# Fitting a helical minibinder to CelA

How does a small protein grip a surface that mixes greasy side chains with polar groups and positive charges? Burying the greasy parts is generally favorable, but a polar group stripped of water needs a new partner. This is the problem posed by a site on CelA, the cellobiose-specific phosphotransferase enzyme IIB component from Eubacteriales.

The target sequence: MIKIALFCAGGMSTSILVKKIREAADQKKIEVDVEAYPESTLNKRLEEGIDVALLGPQVRFKLSQLKAMCETKGVPIDVINVADYGRMNGEKVLDAALKLVEDNKTKKLEP

The starting binder, 65 residues long: SETDEQLIFVLFFLIELAEGLIEIIRIIEENGSDSPESRRILREMEEDFEEALEIFREIRRRFNQ

Modelled complex:
Amino acid sequence: MIKIALFCAGGMSTSILVKKIREAADQKKIEVDVEAYPESTLNKRLEEGIDVALLGPQVRFKLSQLKAMCETKGVPIDVINVADYGRMNGEKVLDAALKLVEDNKTKKLEP
Amino acid sequence: SETDEQLIFVLFFLIELAEGLIEIIRIIEENGSDSPESRRILREMEEDFEEALEIFREIRRRFNQ
């Protein structure tokens, strides 16, 4: 089961987007654990174990700091595409998260 | 309706993007300087807002069709 953590502004839009991602995963028959968290809890989530972090574009300015933290645990992170977020496109957000996980696996296996 | 839900969602998203813009502007003022990195981030966040606003306009145009 892939653990996806969203770190957004903590507004009402975040909970709706999480629901859309879960719905897309159900339609694809992919088991995911998708949760939204305050960005201040990133270190705790990294210690608990997550496969990928997604940052809301509302807090894009925090990416470099959060990426440095994620790199210490080998966890990929990127900013959610604005159009995918704005259109509530849970499938494209899910697909982007899964691609980050897949791309990270190939980097870890580099001989 | 689905369209009404989409409009309300994008409005919340726009509000949150604007709050992010306020925050990066405050950070730039706190640092007391206008760096290339800060200008790039501000520009990227301005572009995010513009894109979300266009999504809102697109959905609204279809609202009465």

All structures here are computed, and every verdict on binding is a prediction from the modeled interface, not a measurement. Each candidate mutates the working design, meaning the best binder so far, and only an improvement is carried forward.

## The central face of the two helices

The first candidate has histidine in place of Phe9, alanine in place of Asp48 and valine in place of Glu51. On the target, Phe9 nestles among Ser13, Ile16, Tyr85, Gly86 and Met88, both acids touch Val82, and Asp48 forms a salt bridge with Arg60. The set is predicted to diminish binding sharply. No reliable bound structure emerges, so contacts cannot tell us why.

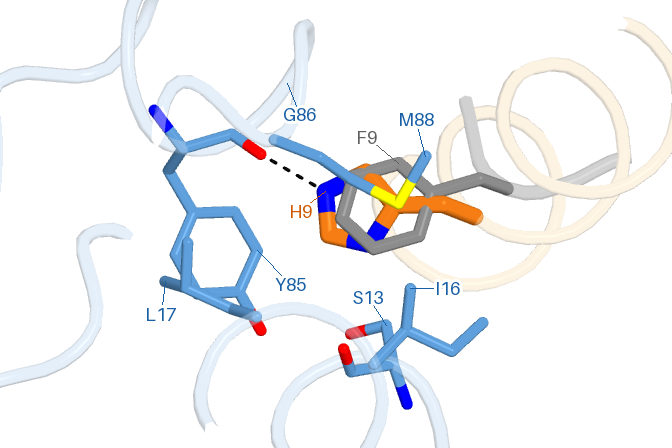
Histidine (orange) in place of the binder's Phe9 (gray), with target residues including Ile16, Tyr85 and Met88 in blue. Dashes in these pictures mark polar contacts in a single prediction; the text counts only contacts that most of the models share.

Next come tyrosine in place of Phe12, alanine in place of Gly20 and phenylalanine in place of Ile55. Phe12 meets target Met12, Gly20 grazes target Gln58 and Phe61, and Ile55 rests on target Ala83, Gly86 and Arg87. This is predicted to be strongly deleterious, with no dependable pose. Every side chain grows, so crowding is one possibility.

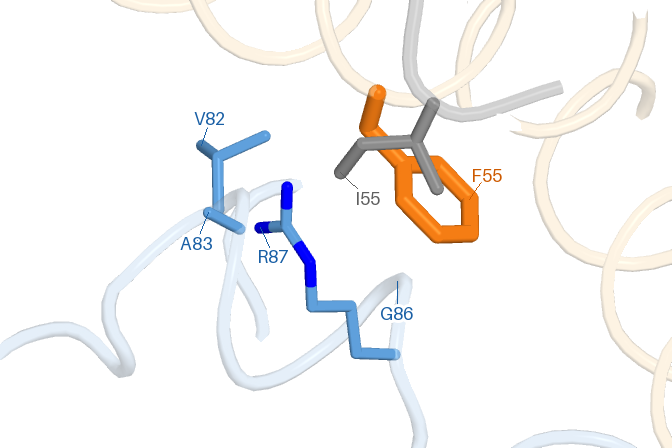
Phenylalanine in place of Ile55, with target Val82, Ala83, Gly86 and Arg87.

Tryptophan in place of Phe9 changes only the ring lying between target Ser13, Ile16, Tyr85, Gly86 and Met88. It is predicted to diminish binding. On the target, tryptophan keeps Ile16 and Met88 and reaches Lys20, but leaves Ser13, Tyr85 and Gly86. Binder Gln6 also loses target Met88. The larger ring probably cannot settle into the same spot.

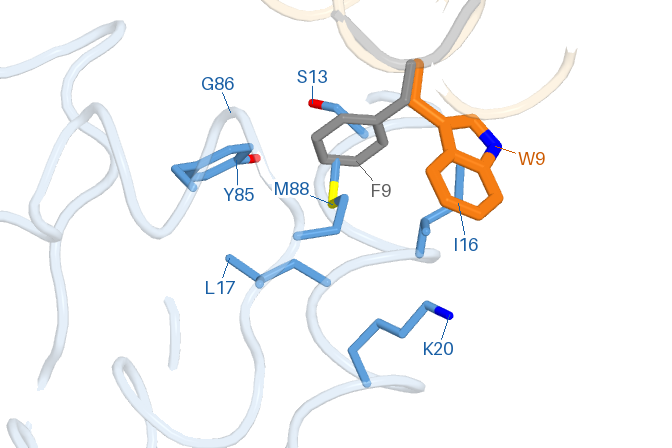
Tryptophan in place of Phe9, with target Ile16, Lys20, Tyr85 and Met88.

Another candidate combines methionine in place of Phe13, alanine in place of Glu44 and glutamate in place of Asp48. Phe13 spans target Pro57, Gln58, Val82, Tyr85 and Gly86, while both acids meet target Arg60. A large loss of binding is predicted. Removing the broad ring may be responsible, though there is no trustworthy structure to check.

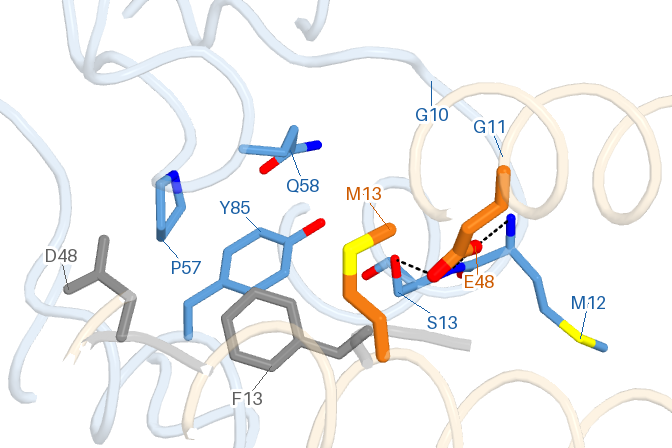
Methionine in place of Phe13 and glutamate in place of Asp48, with target Pro57, Gln58 and Tyr85.

Tyrosine in place of Phe9 and asparagine in place of Phe13 alter the rings that share target Tyr85, and glutamine in place of Glu51 alters a neighbor of target Val82. Together they are predicted to be highly deleterious. Binder Tyr9 keeps the old contacts and adds a hydrogen bond to the backbone of target Tyr85, and Gln51 stays on target Val82. Binder Asn13 hydrogen-bonds to target Gln58 but gives up target Pro57, Val82 and Gly86. The new bonds seem a poor trade for that packing.

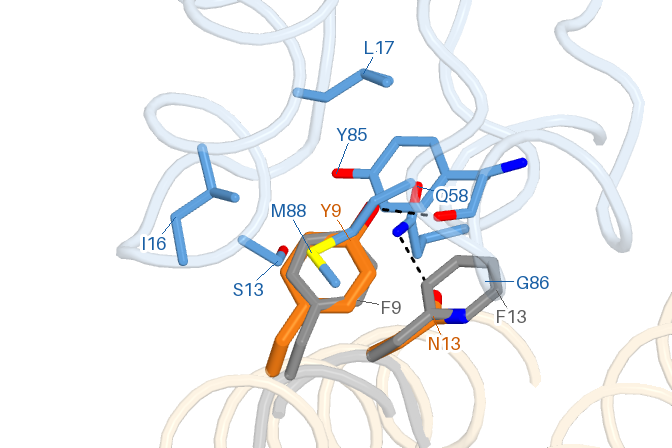
Tyrosine in place of Phe9 and asparagine in place of Phe13, with target Gln58, Tyr85 and Met88.

The following candidate carries glutamine in place of Glu16, asparagine in place of Gly20 and methionine in place of Asp48. Glu16 hydrogen-bonds to target Ser13 and Gln58, Gly20 lies just beside target Gln58 and Phe61, and Asp48 pairs with target Arg60. These mutations are predicted to diminish binding greatly. The complex is too uncertain to assign blame.

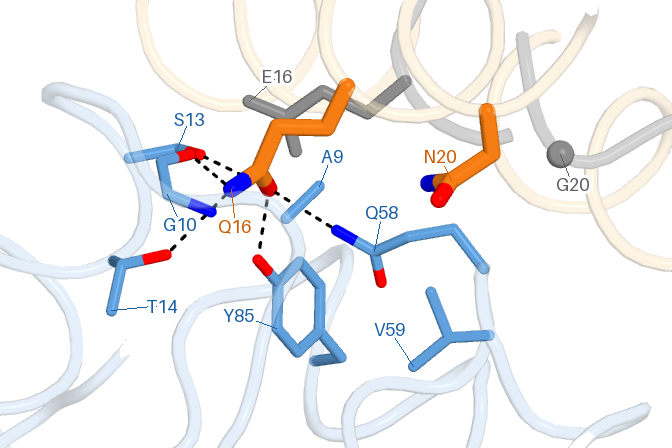
Glutamine in place of Glu16 and asparagine in place of Gly20, with target Ser13, Gln58 and Tyr85.

## Around the target's Phe61

Phenylalanine in place of Ile24 changes a residue that only brushes target Phe61. The mutation is predicted to boost binding, and it joins the working design. The new ring packs against target Phe61, probably covering surface that the shorter isoleucine leaves exposed.

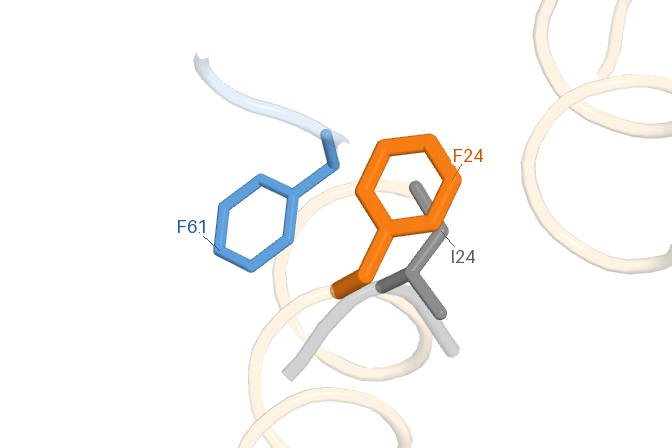
Phenylalanine in place of Ile24, with target Phe61.

On the second helix, valine in place of Ile41 trims another neighbor of target Phe61. The predicted effect is neutral. Valine still reaches the ring, suggesting that the extra carbon adds little.

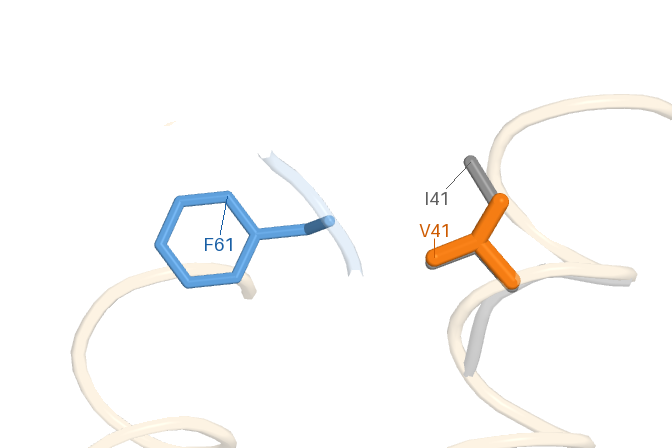
Valine in place of Ile41, with target Phe61.

Binder Ile27 also leans on target Phe61. Methionine in place of Ile27 is predicted to leave binding about the same. The contact persists, so either hydrophobic shape appears to serve.

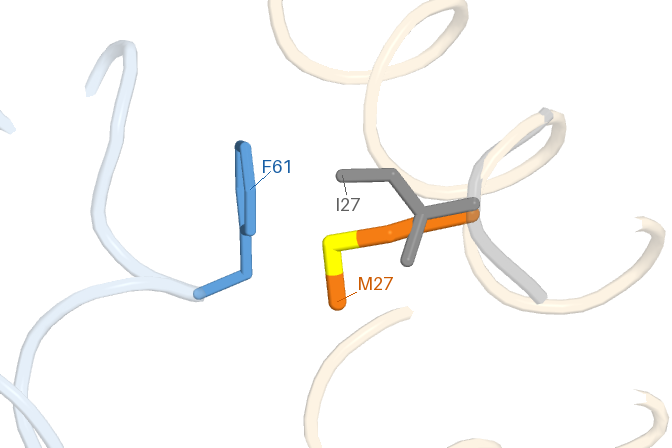
Methionine in place of Ile27, with target Phe61.

## Along the first helix and the rim

Arginine in place of Glu16 reverses the charge of the residue that hydrogen-bonds to target Ser13 and Gln58. It is predicted to be severely deleterious, and no convincing pose results. Arginine is longer and donates hydrogen bonds where glutamate accepts them, which plausibly makes it a poor match.

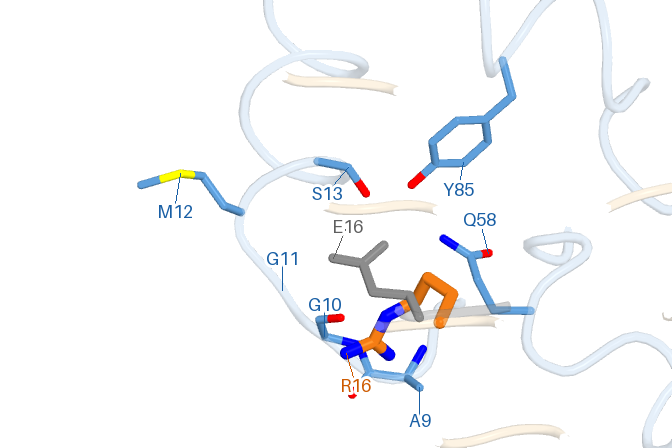
Arginine in place of Glu16, laid onto the earlier design's pose, with target Ser13, Gln58 and Tyr85.

Next are valine in place of Phe9, tyrosine in place of Leu17 and tyrosine in place of Phe24. The old residues touch, respectively, the target's patch around Tyr85, its Pro57 and Gln58, and its Phe61. The combination is predicted to diminish binding. Both tyrosines keep those partners and binder Glu44 gains a salt bridge to target Arg60, but valine falls short of target Tyr85 and Gly86. Binder Gln6 and Glu16 also lose packing, so a looser first helix may be the cause.

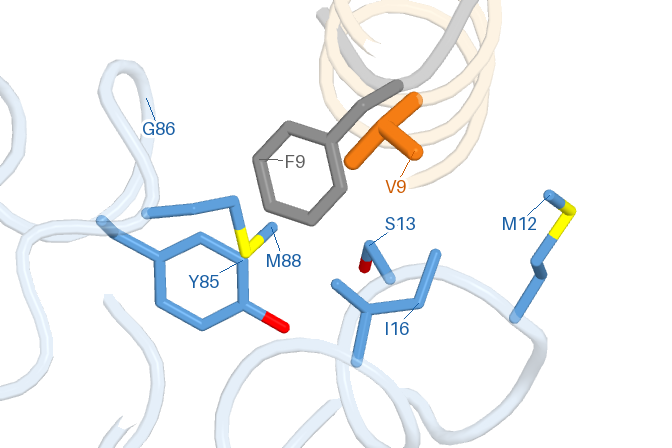
Valine in place of Phe9, with target Ser13, Ile16, Tyr85 and Met88.

Isoleucine in place of Val10 arrives with methionine in place of Phe12 and glutamate in place of Arg62. Val10 hardly reaches target Gly86, Phe12 sits on target Met12, and Arg62 has no lasting partner on the target. The trio is predicted to be beneficial, and all three enter the working design. Binder Ile10 now presses on target Gly86, the new methionine meets target Met12, and binder Glu62 forms a salt bridge with target Arg87. Elsewhere, binder Glu5 gains target Met88 while binder Ile55 loses target Gly86. Closer packing and complementary charge may both help, but their shares cannot be separated.

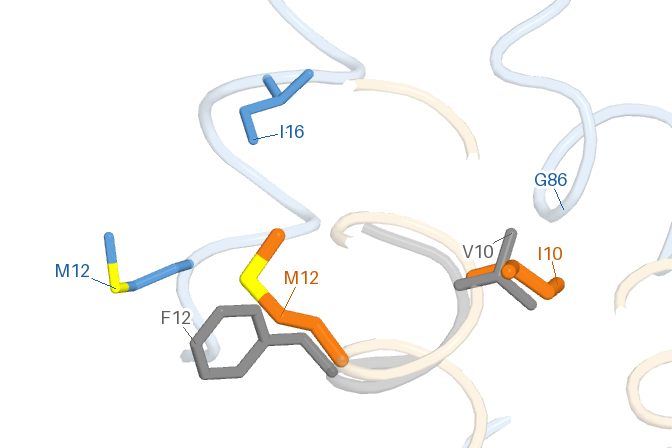
Methionine in place of Phe12 and isoleucine in place of Val10, with target Met12, Ile16 and Gly86.

A further candidate has isoleucine in place of Glu5, tyrosine in place of Leu17 and leucine in place of Ile41. Glu5 pairs with target Lys20 and touches target Met88, Leu17 covers target Pro57 and Gln58, and Ile41 meets target Phe61. This set is predicted to be deleterious. The packing survives, leucine adds target Arg60, and binder Glu23 and Glu44 gain salt bridges to target Lys62 and Arg60. The lost bridge to target Lys20, or the bulkier tyrosine, may outweigh those gains.

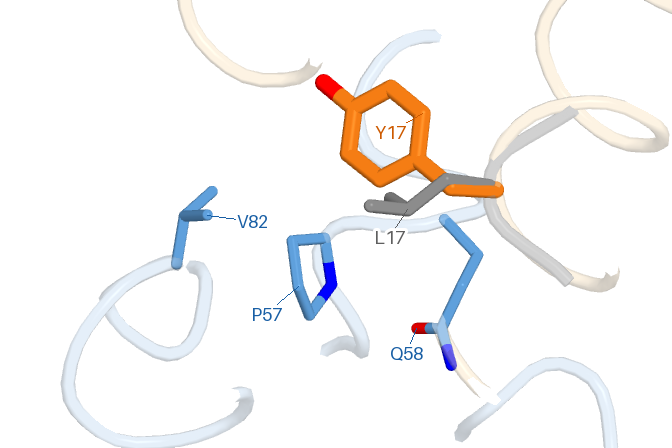
Tyrosine in place of Leu17, with target Pro57, Gln58 and Val82.

## The target's Arg60 and its neighbors

Methionine in place of Ile27 and valine in place of Ile41, both against target Phe61, now accompany alanine in place of Asp48, which contacts target Arg60 and Val82. The result is predicted to be neutral. Target Phe61 stays covered, while alanine loses the salt bridge and only skims target Val82. New bridges from binder Glu23 to target Lys62 and binder Glu44 to target Arg60 may compensate.

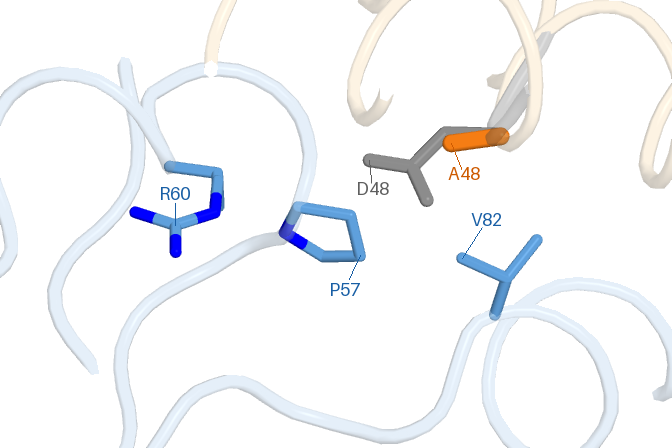
Alanine in place of Asp48, with target Pro57, Arg60 and Val82.

Taken alone, alanine in place of Asp48 again removes the acid paired with target Arg60. Little change in binding is predicted. Alanine touches target Val82, while target Arg60 gains packing from binder Ile41 and a bridge from binder Glu44. One nearby acid can apparently stand in for another.

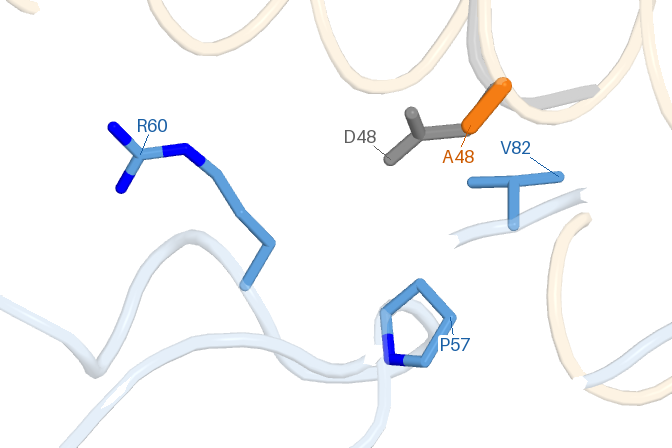
Alanine in place of Asp48, shown with target Pro57, Arg60 and Val82.

Methionine in place of Ile27, beside target Phe61, returns by itself on the current working design. It is again predicted to be neutral, and the preserved contact probably explains why.

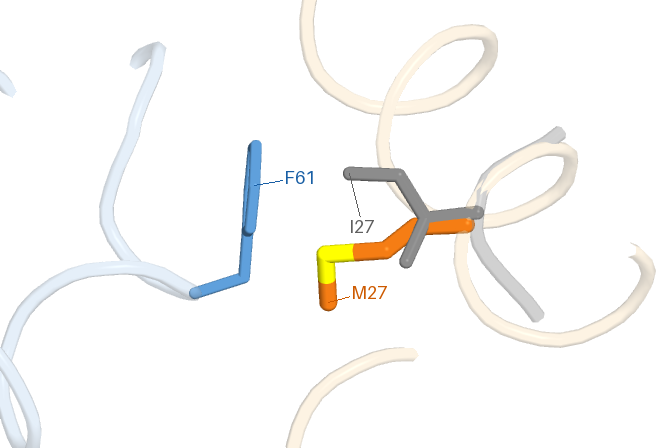
Methionine in place of Ile27, shown with target Phe61.

Lysine in place of Glu23 joins valine in place of Ile41 and alanine in place of Asp48. The first two positions touch target Phe61, and Asp48 bridges to target Arg60. Predicted binding is essentially unchanged. Lysine and valine both lie against target Phe61, and valine also reaches target Arg60. That arginine pairs with binder Glu44, although the like charge of binder Arg40 comes close. Position 23 may contribute mainly through its carbon chain.

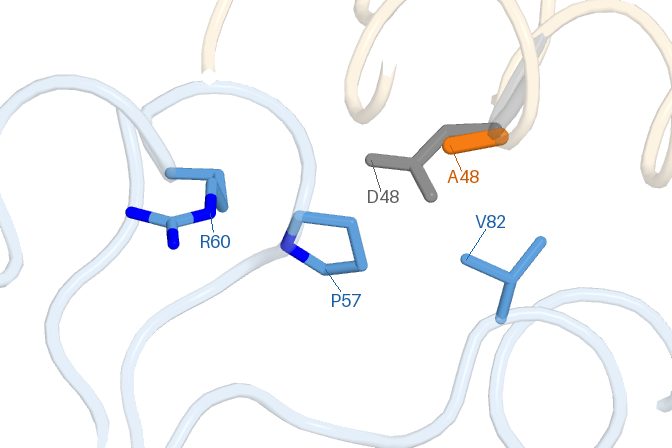
Alanine in place of Asp48, alongside target Pro57, Arg60 and Val82.

## The interface as a whole

The best design has isoleucine in place of Val10, methionine in place of Phe12, phenylalanine in place of Ile24 and glutamate in place of Arg62. It is predicted to bind better than the start, with a confidently modeled interface.

Its sequence: SETDEQLIFILMFLIELAEGLIEFIRIIEENGSDSPESRRILREMEEDFEEALEIFREIRREFNQ

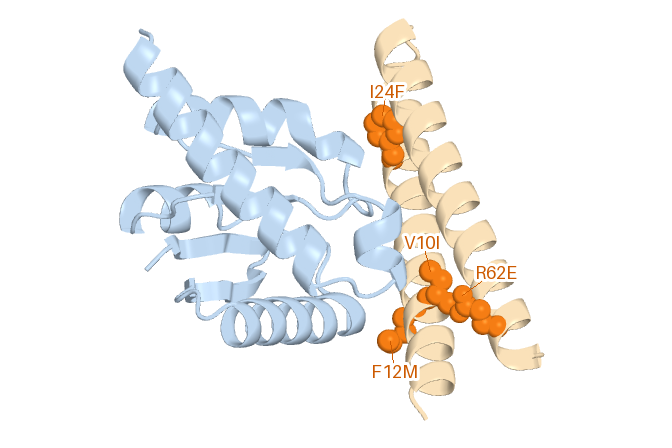
The final complex, with the target pale blue, the binder pale orange and side chains that differ from the start as orange spheres.

The predictions favor phenylalanines at binder positions 9 and 13 around target Tyr85, glutamate at 16 facing target Ser13 and Gln58, and phenylalanine at 24 against target Phe61. Isoleucine at 10, methionine at 12 and an acid at 62 near target Arg87 are favored as a group. Binder positions 27 and 41 tolerate modest hydrophobic swaps, and Asp48 looks dispensable when Glu44 can pair with target Arg60.

The clearest things to avoid are tryptophan at 9 and arginine at 16. Combined mutations also argue, less directly, against shrinking either central ring, enlarging binder Gly20, placing tyrosine at 17 or removing the acid at 5.